Side-chain changes in a minibinder against a DksA C4-type domain-containing protein

The surface this binder covers is a helical face of leucine, valine and aromatic side chains, edged with charged residues, together with a neighbouring stretch of loop. It belongs to a DksA C4-type domain-containing protein from Streptosporangiales.

Target sequence: MADVRSVHTLLQRYDQHLARLEELRALLHDRFGAARSLGDHERAAAVEAALERMDRGVYGVCRRCGALIAFEQLRRAPERQACDGCAVLSGRGAAA

Starting 64-residue binder: SRRRVWRLFWKLMREYRKKKGMSPTISISDYMIFSDAPLSYEVLEEAARRLGLEEVFAELLRAQ

Backbone model:
């Protein structure tokens, strides 16, 4: 007999995951507007690239280690491409 | 087969995302959330029921 009880738990986790991604997308849009308003073109480009990664399905994965970046880390810097552990190795991303 | 069950599961998830008004693109993070799930046709049917996609799932099965 299939473990139907675990389906409930997995789907609840998936719903939370999807809601968090939508929160991050909204945050990226807000950050894009703010960066454009301040003339911060470098940041605006980074935010736009993050939105593109969301559309392609590769957002939220650390470029250096391949692990999922924790939600709280993404919430602080949603355009980031490295987790805190990998980002600490550089002022410019030792993983680059 | 296992491949067929997973293909149906992700087709179902694409429909769920569309129902929520989201991009149907299945992401790497989506795959990782379900990486160890013990999927079967019975599990997929329950998922469809819980997501309100029973009719969609029936159609996906017929299209296979």
């Amino acid at each position: 007999m299939a473990d139907v009880r675990s389906v409930h738990t997995l789907l609840q986790r998936y719903d939370q995951h999807l809601a968090r991604l939508e929160e991050l997308r909204a945050l990226l849009h807000d950050r894009f507007g703010a960066a454009r308003s301040l003339g911060d073109h470098e940041r605006a480009a980074a935010v736009e690239a993050a939105l593109e990664r969301m559309d392609r399905g590769v957002y939220g994965v650390c470029r250096r280690c391949g692990a999922l970046i924790a939600f709280e880390q993404l919430r602080r810097a949603p355009e980031r491409q490295a987790c805190d552990g990998c980002a600490v190795l550089s002022g410019r991303g030792a993983a680059a | 087969s296992r491949r067929r069950v997973w293909r149906l599961f992700w087709k179902l998830m694409r429909e769920y995302r569309k129902k929520k008004g989201m991009s149907p693109t299945i992401s790497i993070s989506d795959y990782m959330i379900f990486s160890d799930a013990p999927l079967s046709y019975e599990v997929l049917e329950e998922a469809a029921r819980r997501l309100g996609l029973e009719e969609v799932f029936a159609e996906l099965l017929r299209a296979q």

All structures and binding effects here are computed predictions, not experimental findings. Each variant is compared with the parent sequence, the best design up to that point, and its changes carry forward only where stated.

The first variant combines Y16E and E42A. Binder Tyr16 lies against target Tyr14 and hydrogen-bonds to target Asp15, while binder Glu42 makes no lasting contact. The model suggests that the pair leaves affinity about where it was. Neither new residue holds the target, but binder Lys20 forms a salt bridge with Asp15, which may offset the lost tyrosine.

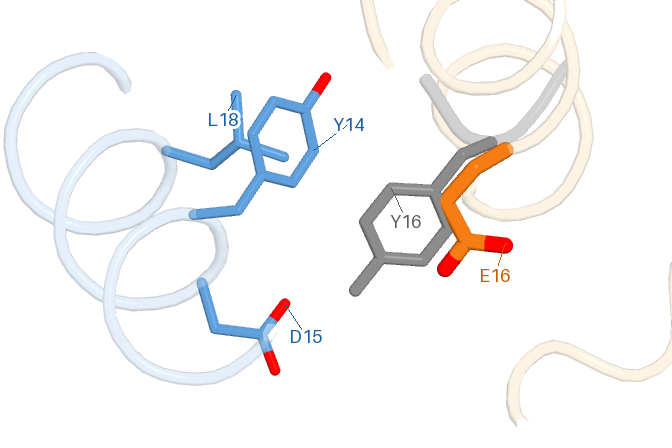
Y16E, with the old side chain gray, the new one orange, and target Tyr14, Asp15 and Leu18 blue. The close-ups each come from a single predicted structure, whose polar contacts are dashed; a bond that most other predictions lack is treated as absent in the text.

Next come R17G and S40N. Binder Arg17, in the first helix, grazes target Tyr14 and Leu18; binder Ser40 sits in a loop without steady contact. The prediction flags a large loss of affinity. The binder can no longer be placed reliably, so contacts offer no explanation, though glycine may loosen the helix or asparagine disturb the loop.

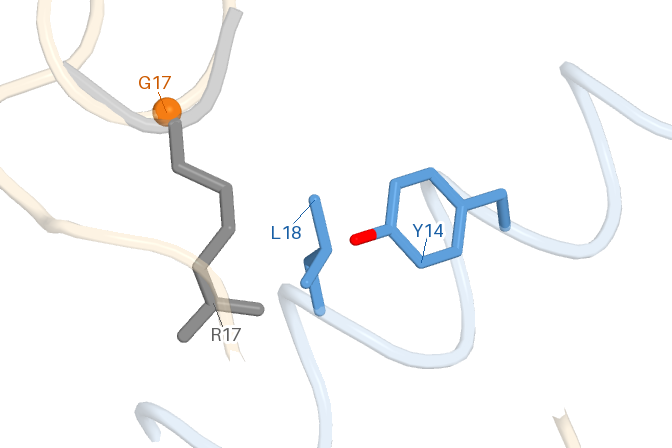
R17G laid onto the parent's pose, beside target Tyr14 and Leu18.

M22H changes a binder loop methionine that rests on target Leu18 and Glu22. With it in place, the binder is predicted to fall far short of the parent sequence. No dependable binding mode emerges; a polar ring is probably a poor partner for the leucine.

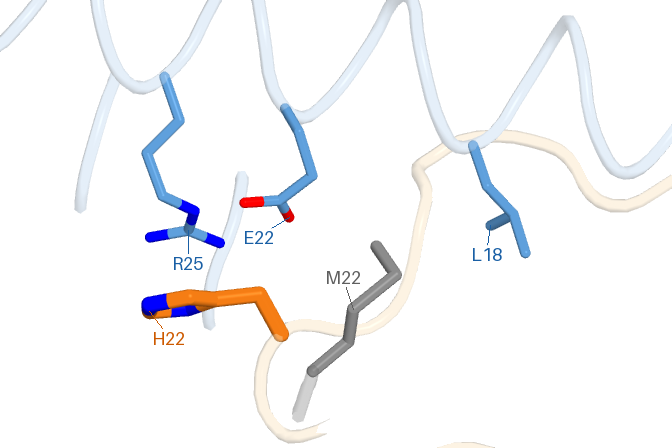
M22H laid onto the parent's pose, beside target Leu18, Glu22 and Arg25.

A47P replaces an alanine in the binder's third helix that touches target Leu11. The computed result is impaired binding. The proline meets target Val7 instead, and several distant contacts rearrange, plausibly because proline distorts the helix.

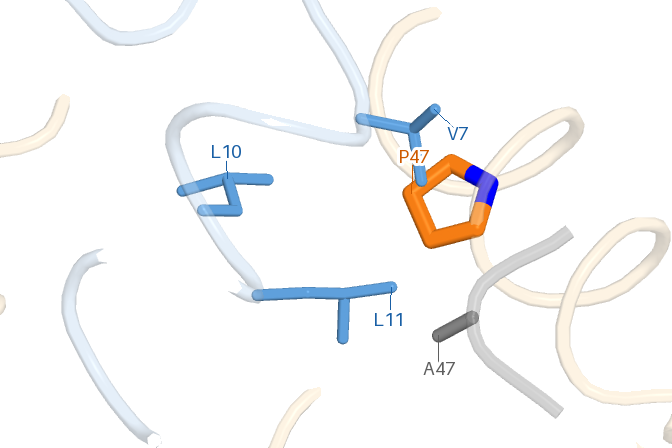
A47P with target Val7, Leu10 and Leu11.

K20I, I33W and V43W change binder residues that touch target Leu18, His17 and Val7, respectively. The model suggests that they lower affinity. Binder Ile20 only brushes Leu18, binder Trp33 shifts to target Arg13, and binder Trp43 adds contact with target Leu10 and a hydrogen bond to target Ser6. Those additions apparently fail to cover the losses.

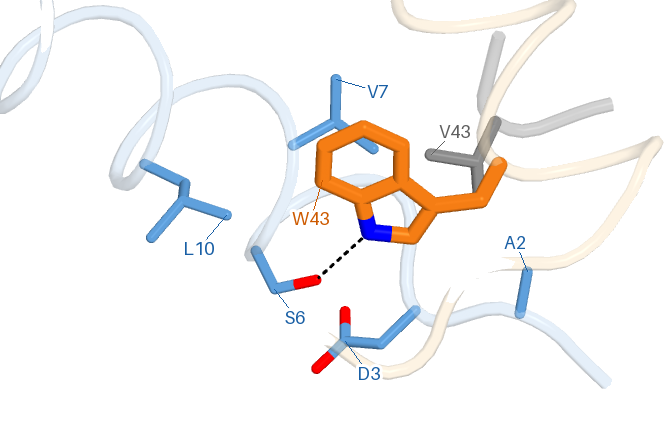
V43W with target Ser6, Val7 and Leu10.

L51M and L60I alter two binder leucines, the first against target Leu11 and the second without a steady partner. The prediction is for little change in affinity. Binder Met51 keeps the Leu11 contact, so either hydrophobic side chain seems to serve.

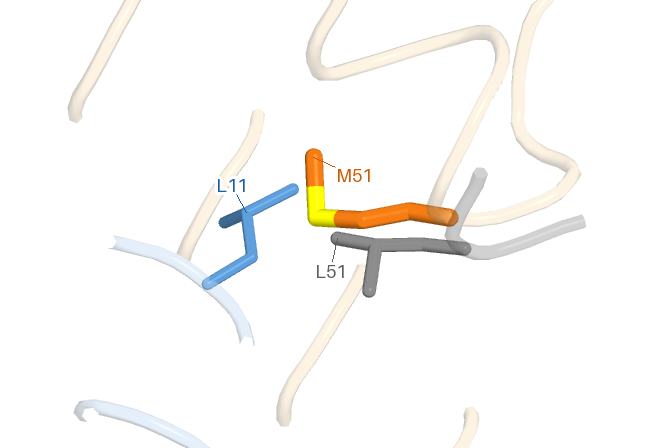
L51M with target Leu11.

R17I, E42F and A47S come together. Binder Arg17 skims target Tyr14 and Leu18, binder Glu42 has no steady partner, and binder Ala47 touches target Leu11. In the model, this variant roughly matches the parent sequence. The isoleucine and serine preserve the old contacts, while binder Phe42 reaches target Met1, Ala2 and Asp3. That chain end may be too mobile to reward extra packing.

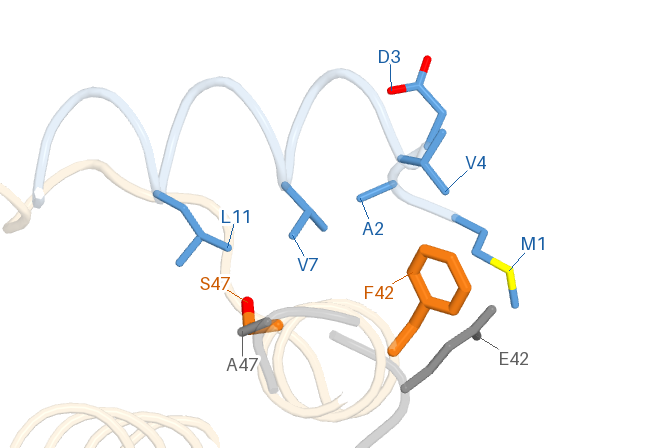
E42F and A47S with target Met1, Ala2, Asp3 and Leu11.

I26T and A47M change a binder loop isoleucine that grazes target Tyr14 and the alanine on target Leu11. The computed result is greatly improved binding, and this becomes the parent sequence. Binder Thr26 has no steady contact, whereas binder Met47 spans target Val7 and Leu11. Fuller coverage of that hydrophobic patch is a likely reason, although the changes are not separated and binder Phe34 also gains contact with target Arg13 and His17.

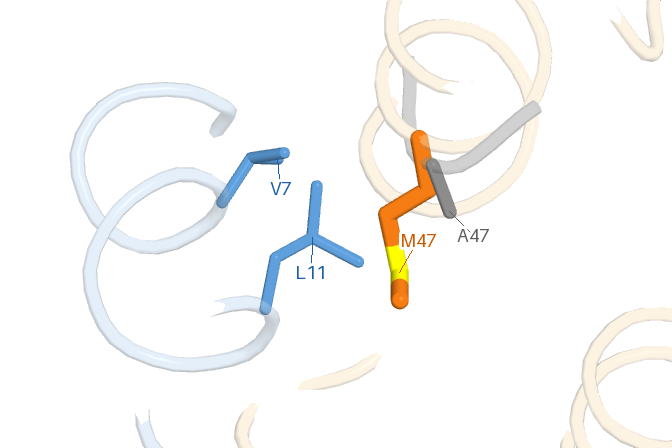
A47M with target Val7 and Leu11.

D30N and M32I fall in the binder's second helix, where Asp30 hydrogen-bonds to target His17 and Met32 rests on target Leu68. The model suggests much lower affinity. The asparagine keeps the hydrogen bond, but the isoleucine only skims the target loop. Either its shorter, branched shape or the lost charge at binder position 30 could be responsible.

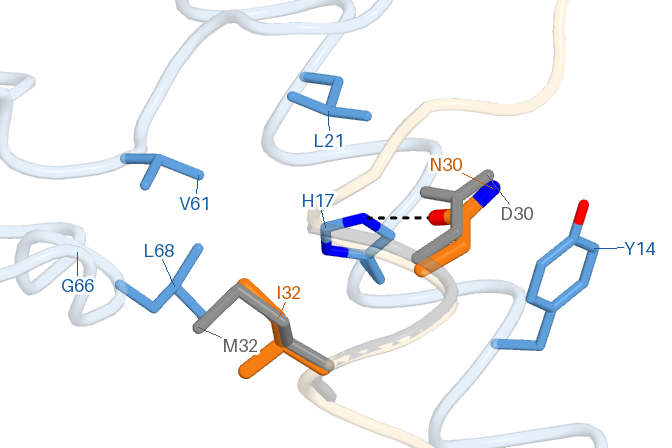
M32I and D30N with target His17, Val61, Gly66 and Leu68.

Y16H, M32W and V43G replace the binder's tyrosine on target Tyr14 and Asp15, its methionine on target Leu68 and its valine on target Val7. The prediction flags a steep drop in affinity. The histidine still hydrogen-bonds to Asp15 and the tryptophan still meets Leu68, but the glycine nearly loses Val7. Reduced packing and a looser third helix are plausible causes, though the other changes may contribute.

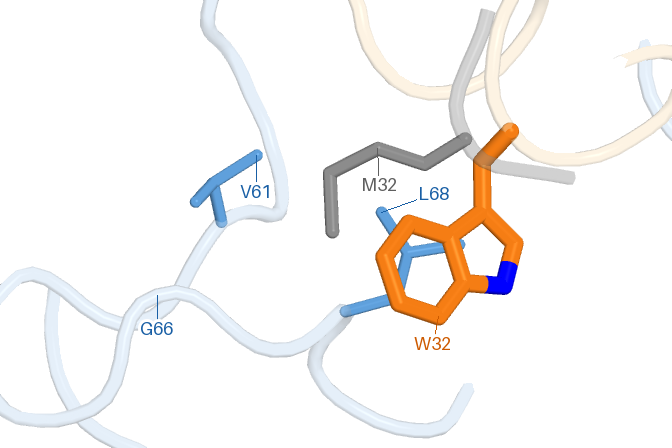
M32W with target Val61, Gly66 and Leu68.

S40D and M47E alter the binder's loop serine, which has no steady partner, and the methionine spanning target Val7 and Leu11. With both in place, the binder is predicted to trail the parent sequence badly. Its placement becomes uncertain. A carboxylate against that hydrophobic patch would probably be costly, but the earlier variant that replaced binder Ser40 also lost its placement, so the loop may matter too.

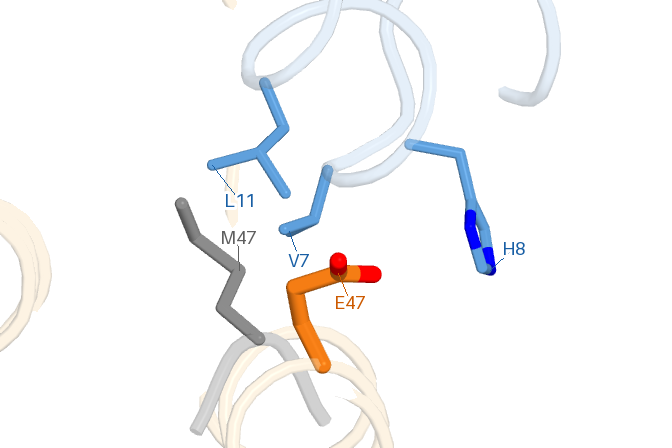
M47E with target Val7, His8 and Leu11.

S29A changes a serine in the binder's second helix that lightly touches target His17, Tyr59 and Leu68. The model returns improved binding, and the change joins the parent sequence. The alanine only brushes target Tyr59, Val61 and Leu68, so contacts explain little. It may stabilize the helix and suit these largely nonpolar neighbours better than a hydroxyl does.

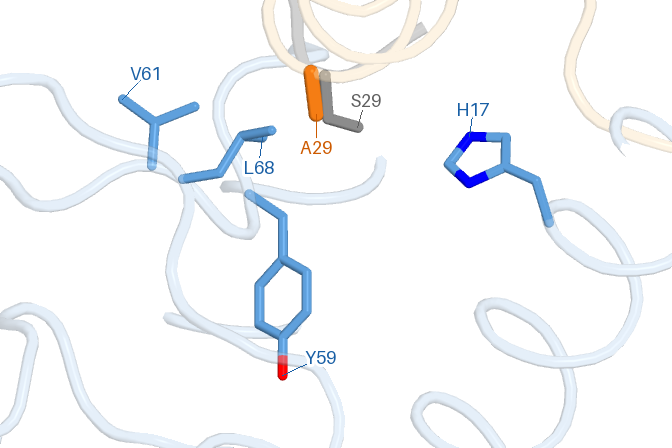
S29A with target His17, Tyr59, Val61 and Leu68.

I33W now appears alone. Binder Ile33 sits against target His17 and Leu68 and makes a backbone hydrogen bond to target Arg13. The model suggests that affinity ends up far lower. The tryptophan retains the hydrogen bond and Leu68 but loses His17, as it did in the earlier combination. The broad ring probably cannot fit where isoleucine does.

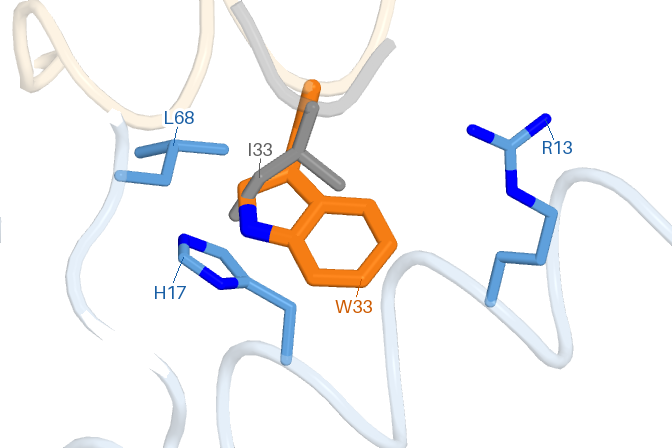
I33W with target Arg13, His17 and Leu68.

M22I, T26I and F34M follow. Binder Met22 touches target Leu18 and Glu22, binder Thr26 has no steady contact, and binder Phe34 covers target Leu10, Arg13, Tyr14 and His17. The prediction flags an affinity gain, and all three enter the parent sequence. Binder Ile22 keeps Leu18, the restored Ile26 grazes Tyr14, and binder Met34 gives up only His17. Binder Trp10 and Asp30 also engage target Tyr14, suggesting a closer fit around that ring, though this variant alone cannot assign the credit.

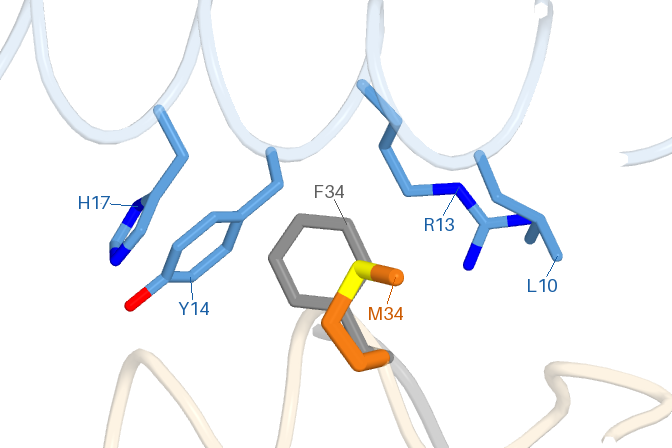
F34M with target Leu10, Arg13, Tyr14 and His17.

I28P, M32E and M34F all lie in the binder's second helix. Its Ile28 shares a backbone hydrogen bond with target Gly57 and touches target Val58 and Val61; its Met32 covers target Ala67 and Leu68; its Met34 meets target Leu10, Arg13 and Tyr14. This variant is predicted to bind far more weakly than the parent sequence. Proline, which has no amide hydrogen, loses the Gly57 bond and Val58, glutamate loses Ala67, and phenylalanine loses Arg13. A salt bridge from binder Asp36 to Arg13 also goes. A weakened hold on the target loop probably contributes.

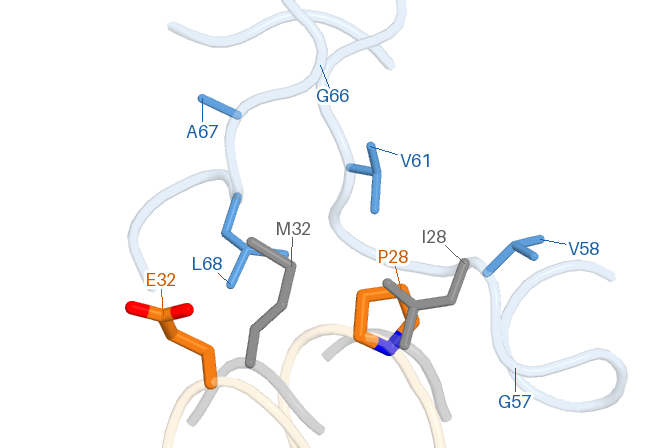
I28P and M32E with target Gly57, Val58, Val61, Ala67 and Leu68.

M34F by itself replaces the binder methionine on target Leu10, Arg13 and Tyr14. The computed result is weaker binding. The ring adds target His17, yet binder Ile28 leaves target Val61 and binder Asp30 leaves target Tyr14. This isolates a preference for methionine, whose flexibility may let the helix seat better.

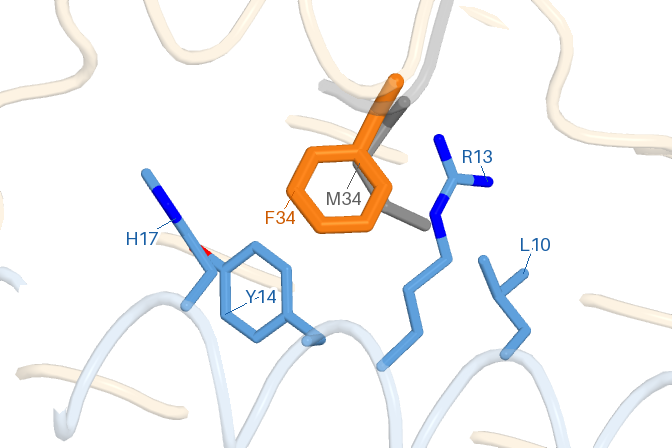
M34F with target Leu10, Arg13, Tyr14 and His17.

L39F changes a binder loop leucine that brushes target Ala2 and Leu10. The model suggests that affinity stays about the same. The phenylalanine settles on Leu10, but other binder residues already cover that leucine, perhaps leaving little to gain.

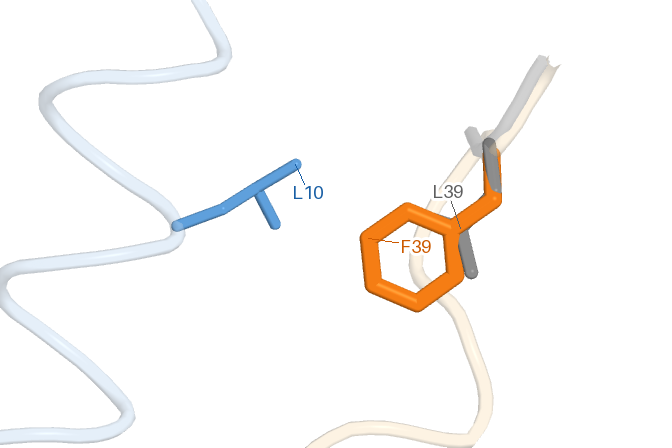
L39F with target Leu10.

The best design overall carries M22I, S29A, F34M and A47M, with binder position 26 back at its original isoleucine. It is predicted to bind far better than the start, with a confidently modelled interface.

Final sequence: SRRRVWRLFWKLMREYRKKKGISPTISIADYMIMSDAPLSYEVLEEMARRLGLEEVFAELLRAQ

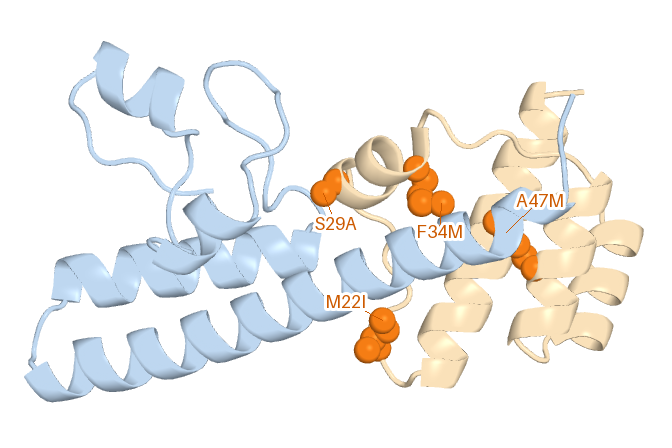
The final complex, with the target pale blue, the binder pale orange and side chains that differ from the start as orange spheres.

The predictions favor hydrophobic coverage of target Val7, Leu10 and Leu11 by the binder's third helix, with valine at 43, methionine at 47 and leucine or methionine at 51. Around target Arg13, Tyr14 and His17, they prefer binder Ile33 to tryptophan and Met34 to phenylalanine, alongside hydrogen bonds from binder Asp30 and a salt bridge from binder Asp36. Binder Trp10 and Met13 help enclose Tyr14, and methionine or isoleucine at binder position 22 suits target Leu18. At the target loop, the favored arrangement keeps binder Ile28 with its backbone bond to target Gly57, a small alanine at 29 and a long methionine at 32.

The predictions disfavor histidine at binder position 22 and proline at 47. From combined changes, and so less certainly, they also argue against proline or glycine elsewhere in the contacting helices, acidic side chains at 32 or 47, and replacing binder Ser40. Extra aromatic contacts from binder positions 39 and 42 bring no evident predicted gain.